# Mutating a minibinder against the RimM PRC barrel

The starting design is a helical, 78-residue minibinder that sits against strands and loops of the PRC barrel domain of ribosome maturation factor RimM from *Shouchella clausii*.

Target sequence: EHEYYYHEIIGCTVVDEEGTKLGKIKDIIETGANDVWVVDRQQRKDLLLPYIEEVVKEVDVENKRIRVHIMEGL

Starting design: SPNYAAKLFEENPGNFDPEEVIRELRRMLRSGRPREALARARSLKSPFLKWLLSDPGFQKQSPERKVRIVIRILEYMQ

Computed backbone of the complex, before any changes:
Amino acid sequence: EHEYYYHEIIGCTVVDEEGTKLGKIKDIIETGANDVWVVDRQQRKDLLLPYIEEVVKEVDVENKRIRVHIMEGL
Amino acid sequence: SPNYAAKLFEENPGNFDPEEVIRELRRMLRSGRPREALARARSLKSPFLKWLLSDPGFQKQSPERKVRIVIRILEYMQ
Repeated sequence: EHEYYYHEIIGCTVVDEEGTKLGKIKDIIETGANDVWVVDRQQRKDLLLPYIEEVVKEVDVENKRIRVHIMEGL
Repeated sequence: SPNYAAKLFEENPGNFDPEEVIRELRRMLRSGRPREALARARSLKSPFLKWLLSDPGFQKQSPERKVRIVIRILEYMQ
């Protein structure tokens, strides 16, 4: 069950609130509380996302899609 | 503030070399000094690491495990 969830999250496409593809999950770092999800952005440095409500808005395992909130405002 | 959580995504360390820090932390860990390694990690100018090191669930982990997690995070900052 645990291994199944880990495998389902790895490779999920990460999008922002506007639907822009940011990259794909390549690793999960377990910290004892909020895990850190690592996004491969290919032409940019990896993106480190804490798995918290302010950041991760939707996880759709069936469609391999994760929606996140990026606070890079004006 | 709400902006602090969002900025965690974009805080890459421009003011330290992750590879050099990883070597320092591994040396301290091998020498049985994990709490000293954590103090070194805490001294870095990284909002992401400061958030992580302050997390109550993370704080419950053993000192050695905390250092290994920090090292793994630093490997992704290279």

Binder F9 rests on a hydrophobic patch around target P50, with binder F48 and W51 nearby. Binder L52, F58 and I69 surround target T31, while helix 6 meets the strand bearing target D27 and I29.

All structures and effects described here come from computation, not experiment. Each mutant is compared with the parent sequence, the best design so far.

## R72Y

Problem: How does R72Y in helix 6 fare?

Solution: It underperforms in silico. Tyrosine still touches target I29 and hydrogen-bonds to D27, but the salt bridge to D27 and the bond to the I28 backbone disappear. Binder R65 also releases the target E30 backbone. Arginine's charge and reach probably suit this acidic site.

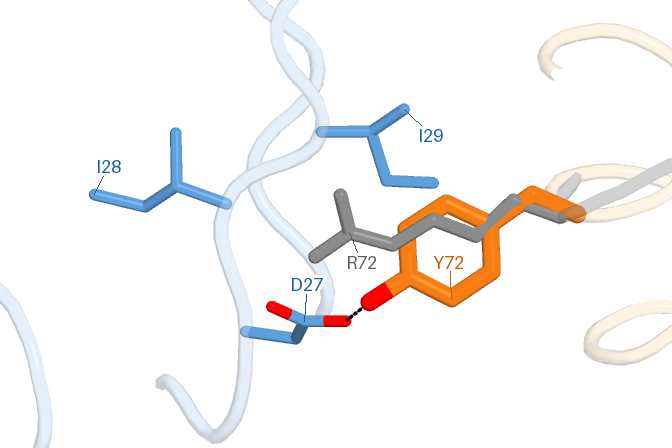
R72Y is shown with the old side chain gray, the new one orange, and target D27, I28 and I29 blue. These views use one predicted model apiece and draw its polar contacts as dashes; the text counts only contacts that most of the models share.

## G57E

Problem: What does G57E do in helix 5?

Solution: Computed binding goes up, and G57E joins the parent sequence. Glycine only grazes the target loop, whereas glutamate rests against its A33, plausibly adding buried surface. Binder D55 trades its hydrogen bond to target N34 for contact with A33.

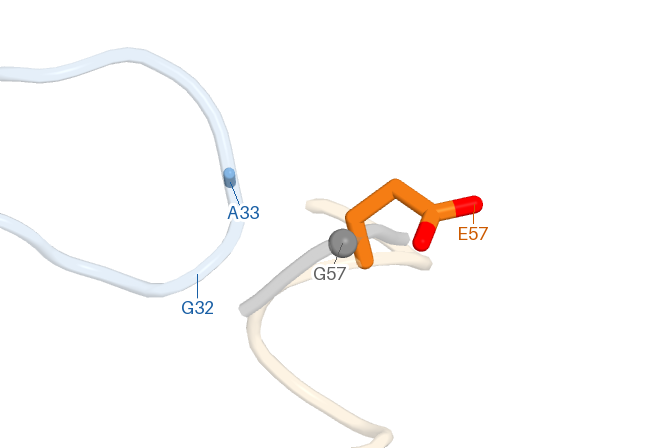
G57E appears beside target G32 and A33.

## R65K/Y76I

Problem: What follows from R65K/Y76I in helix 6?

Solution: Computed binding falls sharply. Lysine loses arginine's bond to the target E30 backbone. Isoleucine keeps some of tyrosine's packing but loses target K26 and D27, hydrogen bond included. Binder W51, D55 and M77 also shed contacts. Shorter reach may hurt at either position.

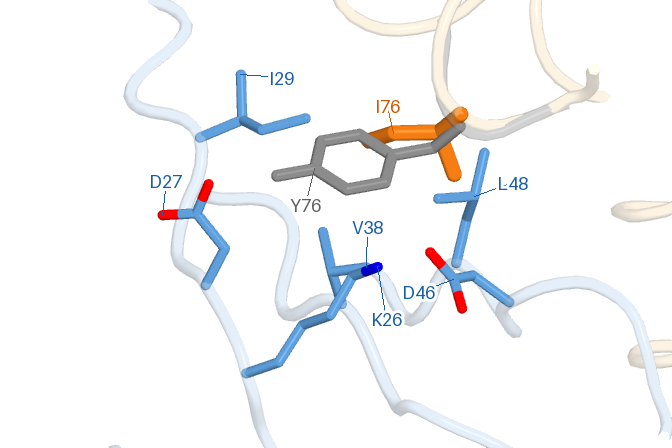
Y76I is shown with target K26, D27, I29, V38, D46 and L48.

## E11W/I73S

Problem: How does E11W/I73S, in a loop and helix 6, compare?

Solution: It is predicted to be strongly deleterious. Tryptophan replaces a salt bridge to target R41 with packing against K45. Position 73 barely reaches the target either way, though serine might weaken the helix. Other contacts shift too, including binder Y76 leaving target L48.

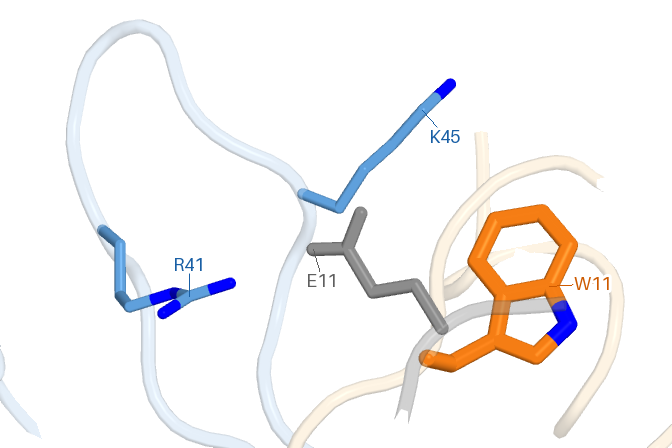
E11W appears with target R41 and K45.

## L8G/F58M

Problem: What is the effect of L8G/F58M in helices 1 and 5?

Solution: Computed binding goes down. Methionine preserves contact with target T31, but glycine gives up leucine's hold on target P50, and binder F9 loses target L49 and I70. Binder D55 regains its bond to target N34, apparently without offsetting the thinner hydrophobic packing.

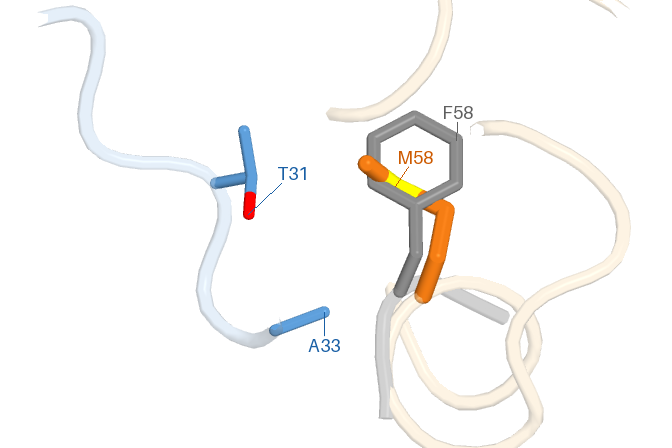
F58M is shown near target T31 and A33.

## R72W/I73Y

Problem: What happens with R72W/I73Y in helix 6?

Solution: The mutant greatly underperforms in silico. The binder adopts another pose, with W72 against target P50, V55, M71 and L74, and Y73 against target L74. These greasy contacts seemingly cannot replace the original arrangement, including arginine's bonds to target D27 and I28.

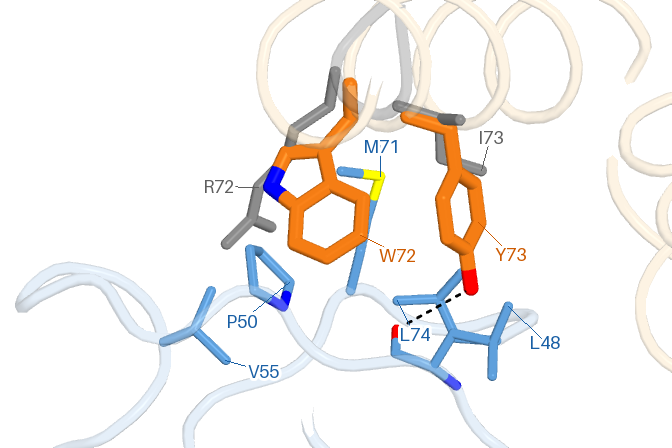
R72W/I73Y appears with target L48, P50, V55, M71 and L74, the old binder overlaid on the new pose.

## L52T/Q61S

Problem: Where does L52T/Q61S, in helix 4 and a loop, take computed binding?

Solution: It drops steeply. Binder L52 and Q61 lie against target T31 and G32 respectively, while their smaller replacements only brush T31. This probably leaves the target loop poorly covered.

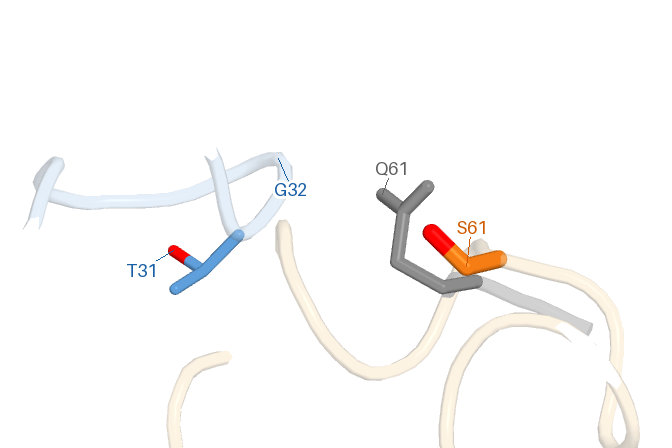
Q61S is shown beside target T31 and G32.

## E10Y/W51I

Problem: How does E10Y/W51I, in a loop and helix 4, perform?

Solution: It is predicted to be deleterious. Tyrosine gains contact with target K45, but isoleucine loses tryptophan's contacts with target N34 and P50, and binder M77 leaves target L48. The broad indole ring may span a gap that isoleucine cannot.

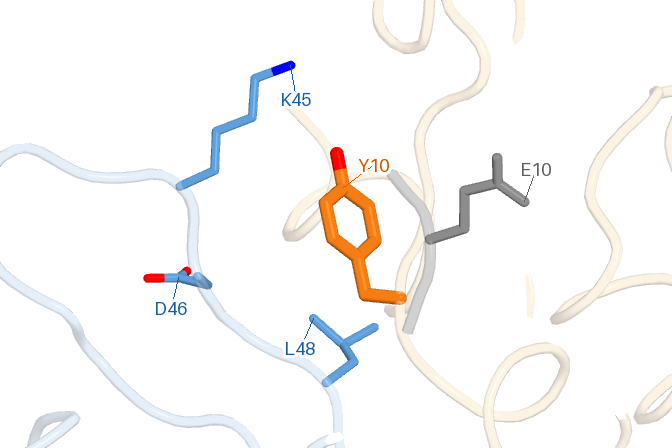
E10Y appears with target K45, D46 and L48, the old binder overlaid on the new pose.

## E11S/I69E

Problem: What results from E11S/I69E in a loop and helix 6?

Solution: It underperforms severely in silico, and the binder can no longer be placed reliably. The mutations remove the partners of target R41 and T31. Losing a salt bridge or burying a charge could be responsible, but the new contacts are unknown.

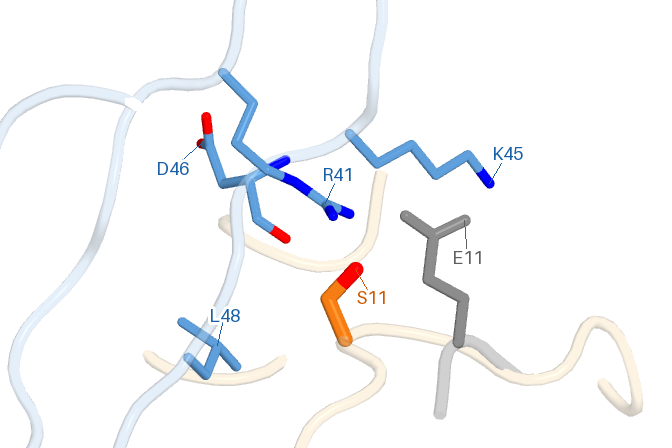
E11S appears with target R41, K45, D46 and L48, the mutant overlaid on the earlier pose.

## F48I/F58W

Problem: What does F48I/F58W do in helices 4 and 5?

Solution: Computed binding goes far down. Isoleucine still meets target V36 and L48, but tryptophan only skims target T31, where phenylalanine packs, and binder R65 loses its bond to target E30. Shape seems to matter beyond hydrophobicity.

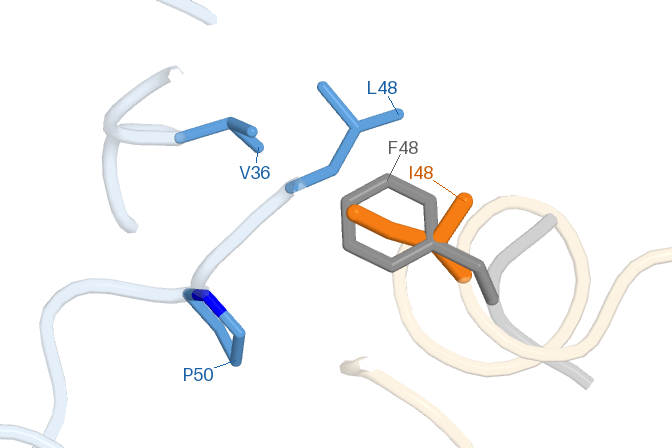
F48I is shown with target V36, L48 and P50.

## A6T

Problem: How does A6T in helix 1 compare?

Solution: It is predicted to be neutral and is not kept. Alanine touches target M71, while threonine also reaches E72 and G73 and hydrogen-bonds to the M71 and E72 backbone. Binder W51 loses target N34, which may cancel the gain.

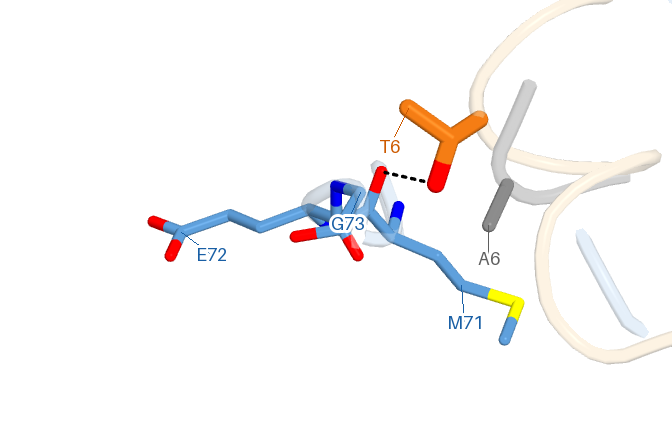
A6T appears beside target M71, E72 and G73.

## L8V/E57G

Problem: What follows from L8V/E57G in helices 1 and 5?

Solution: The pair is predicted to be highly deleterious. Valine loses leucine's packing against target P50, and restoring glycine undoes the packing against target A33. Both replacements are probably too short, and both favor helices less.

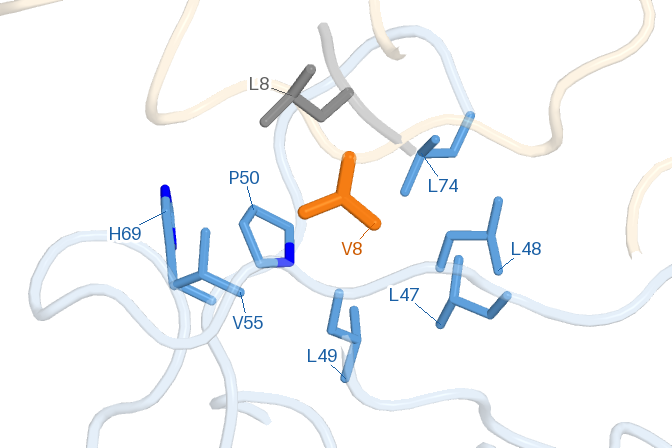
L8V is shown with target L47 to P50, V55, H69 and L74.

## A5L/K66Q

Problem: How does A5L/K66Q in helices 1 and 6 fare?

Solution: It outperforms the parent sequence in silico, and both mutations are carried forward. Binder A5 grazes target E54 and V55, but L5, K66 and Q66 hold no lasting target contact. The contacts do not explain the gain.

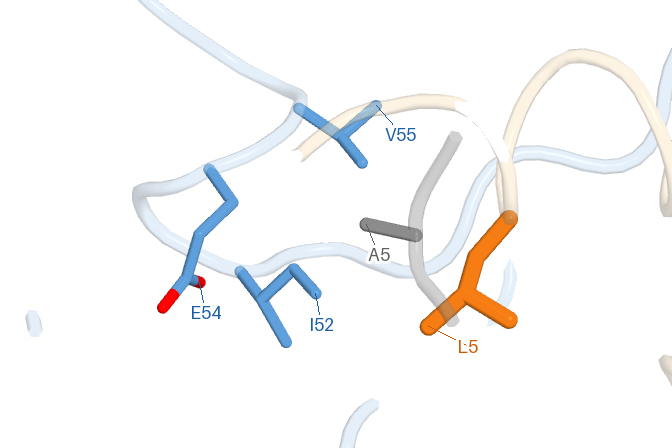
A5L appears with target I52, E54 and V55.

## K7E/M28L

Problem: What is the effect of K7E/M28L in helices 1 and 2?

Solution: Computed binding is essentially unchanged, so the parent sequence stays. Neither position engages the target before or after.

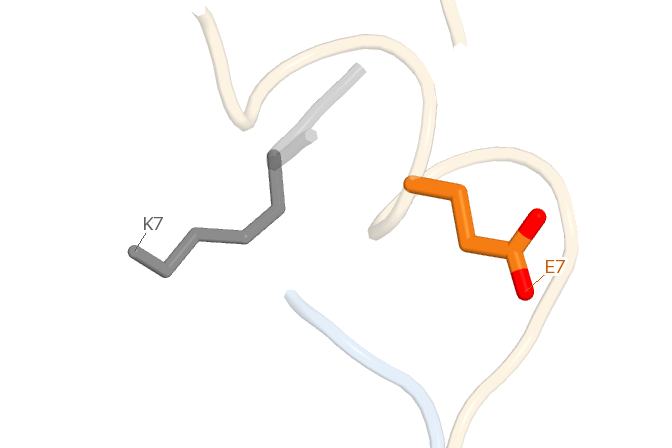
K7E is shown with no target residue nearby, the old binder overlaid on the new pose.

## E19R

Problem: What does E19R do in helix 2?

Solution: The charge reversal is predicted to be neutral and is not adopted. Neither side chain contacts the target consistently, which likely explains the tolerance.

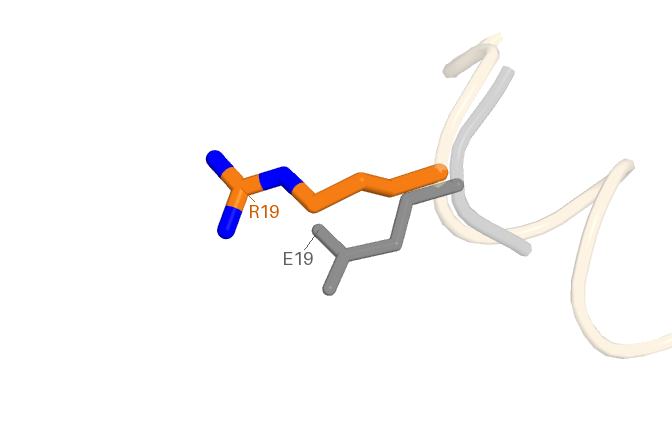
E19R appears with no target residue close enough to draw.

## Y4F/P47G

Problem: How does Y4F/P47G in helices 1 and 4 perform?

Solution: It is predicted to be beneficial, and both mutations are kept. Unlike tyrosine, phenylalanine settles against target I52, a nonpolar partner that may prefer a ring without a hydroxyl. Position 47 stays off the target, but neighboring binder F48 gains target P50, perhaps through added backbone freedom. Either mutation could be responsible.

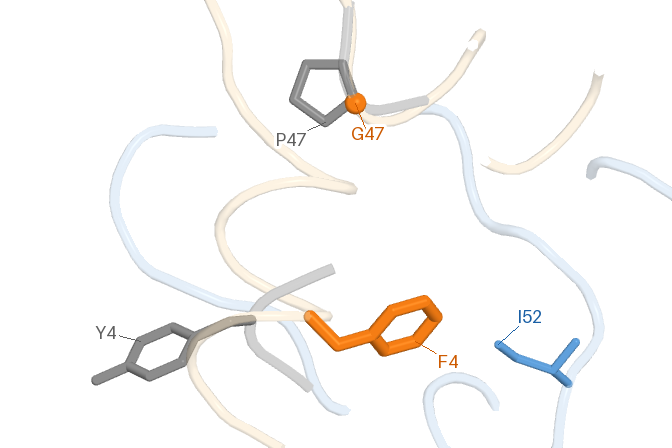
Y4F/P47G appears with target I52, the old binder overlaid on the new pose.

## What this target wants from a binder

The best design, Y4F/A5L/P47G/G57E/K66Q, far outperforms the start in silico and has a confidently predicted interface.

Final sequence: SPNFLAKLFEENPGNFDPEEVIRELRRMLRSGRPREALARARSLKSGFLKWLLSDPEFQKQSPERQVRIVIRILEYMQ

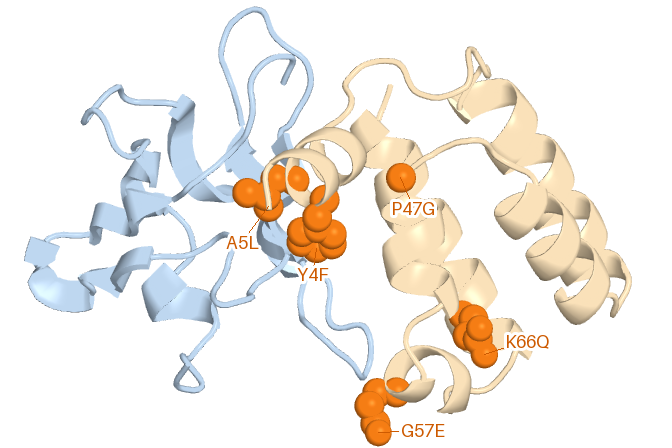
The final complex shows the target pale blue, the binder pale orange, and side chains that differ from the start as orange spheres.

The predictions favor hydrophobic coverage around target P50, supplied by binder L8, F9, F48 and W51. In the final model, binder F4 extends this to target I52, and binder L5 to target H69 and M71. At the target's T31 to A33 loop, they favor snug nonpolar side chains at binder L52, F58 and I69, with glutamate over glycine at 57.

The favored polar anchors are long: binder R72 and Y76 for target D27, binder R65 for the target E30 backbone, and binder E11 for a target arginine (R41 earlier, R44 in the final model).

The predictions argue against aromatic residues at binder position 72. They also disfavor shortening interface side chains, or adding bulk or charge beside target T31, although these lessons rest on paired mutations.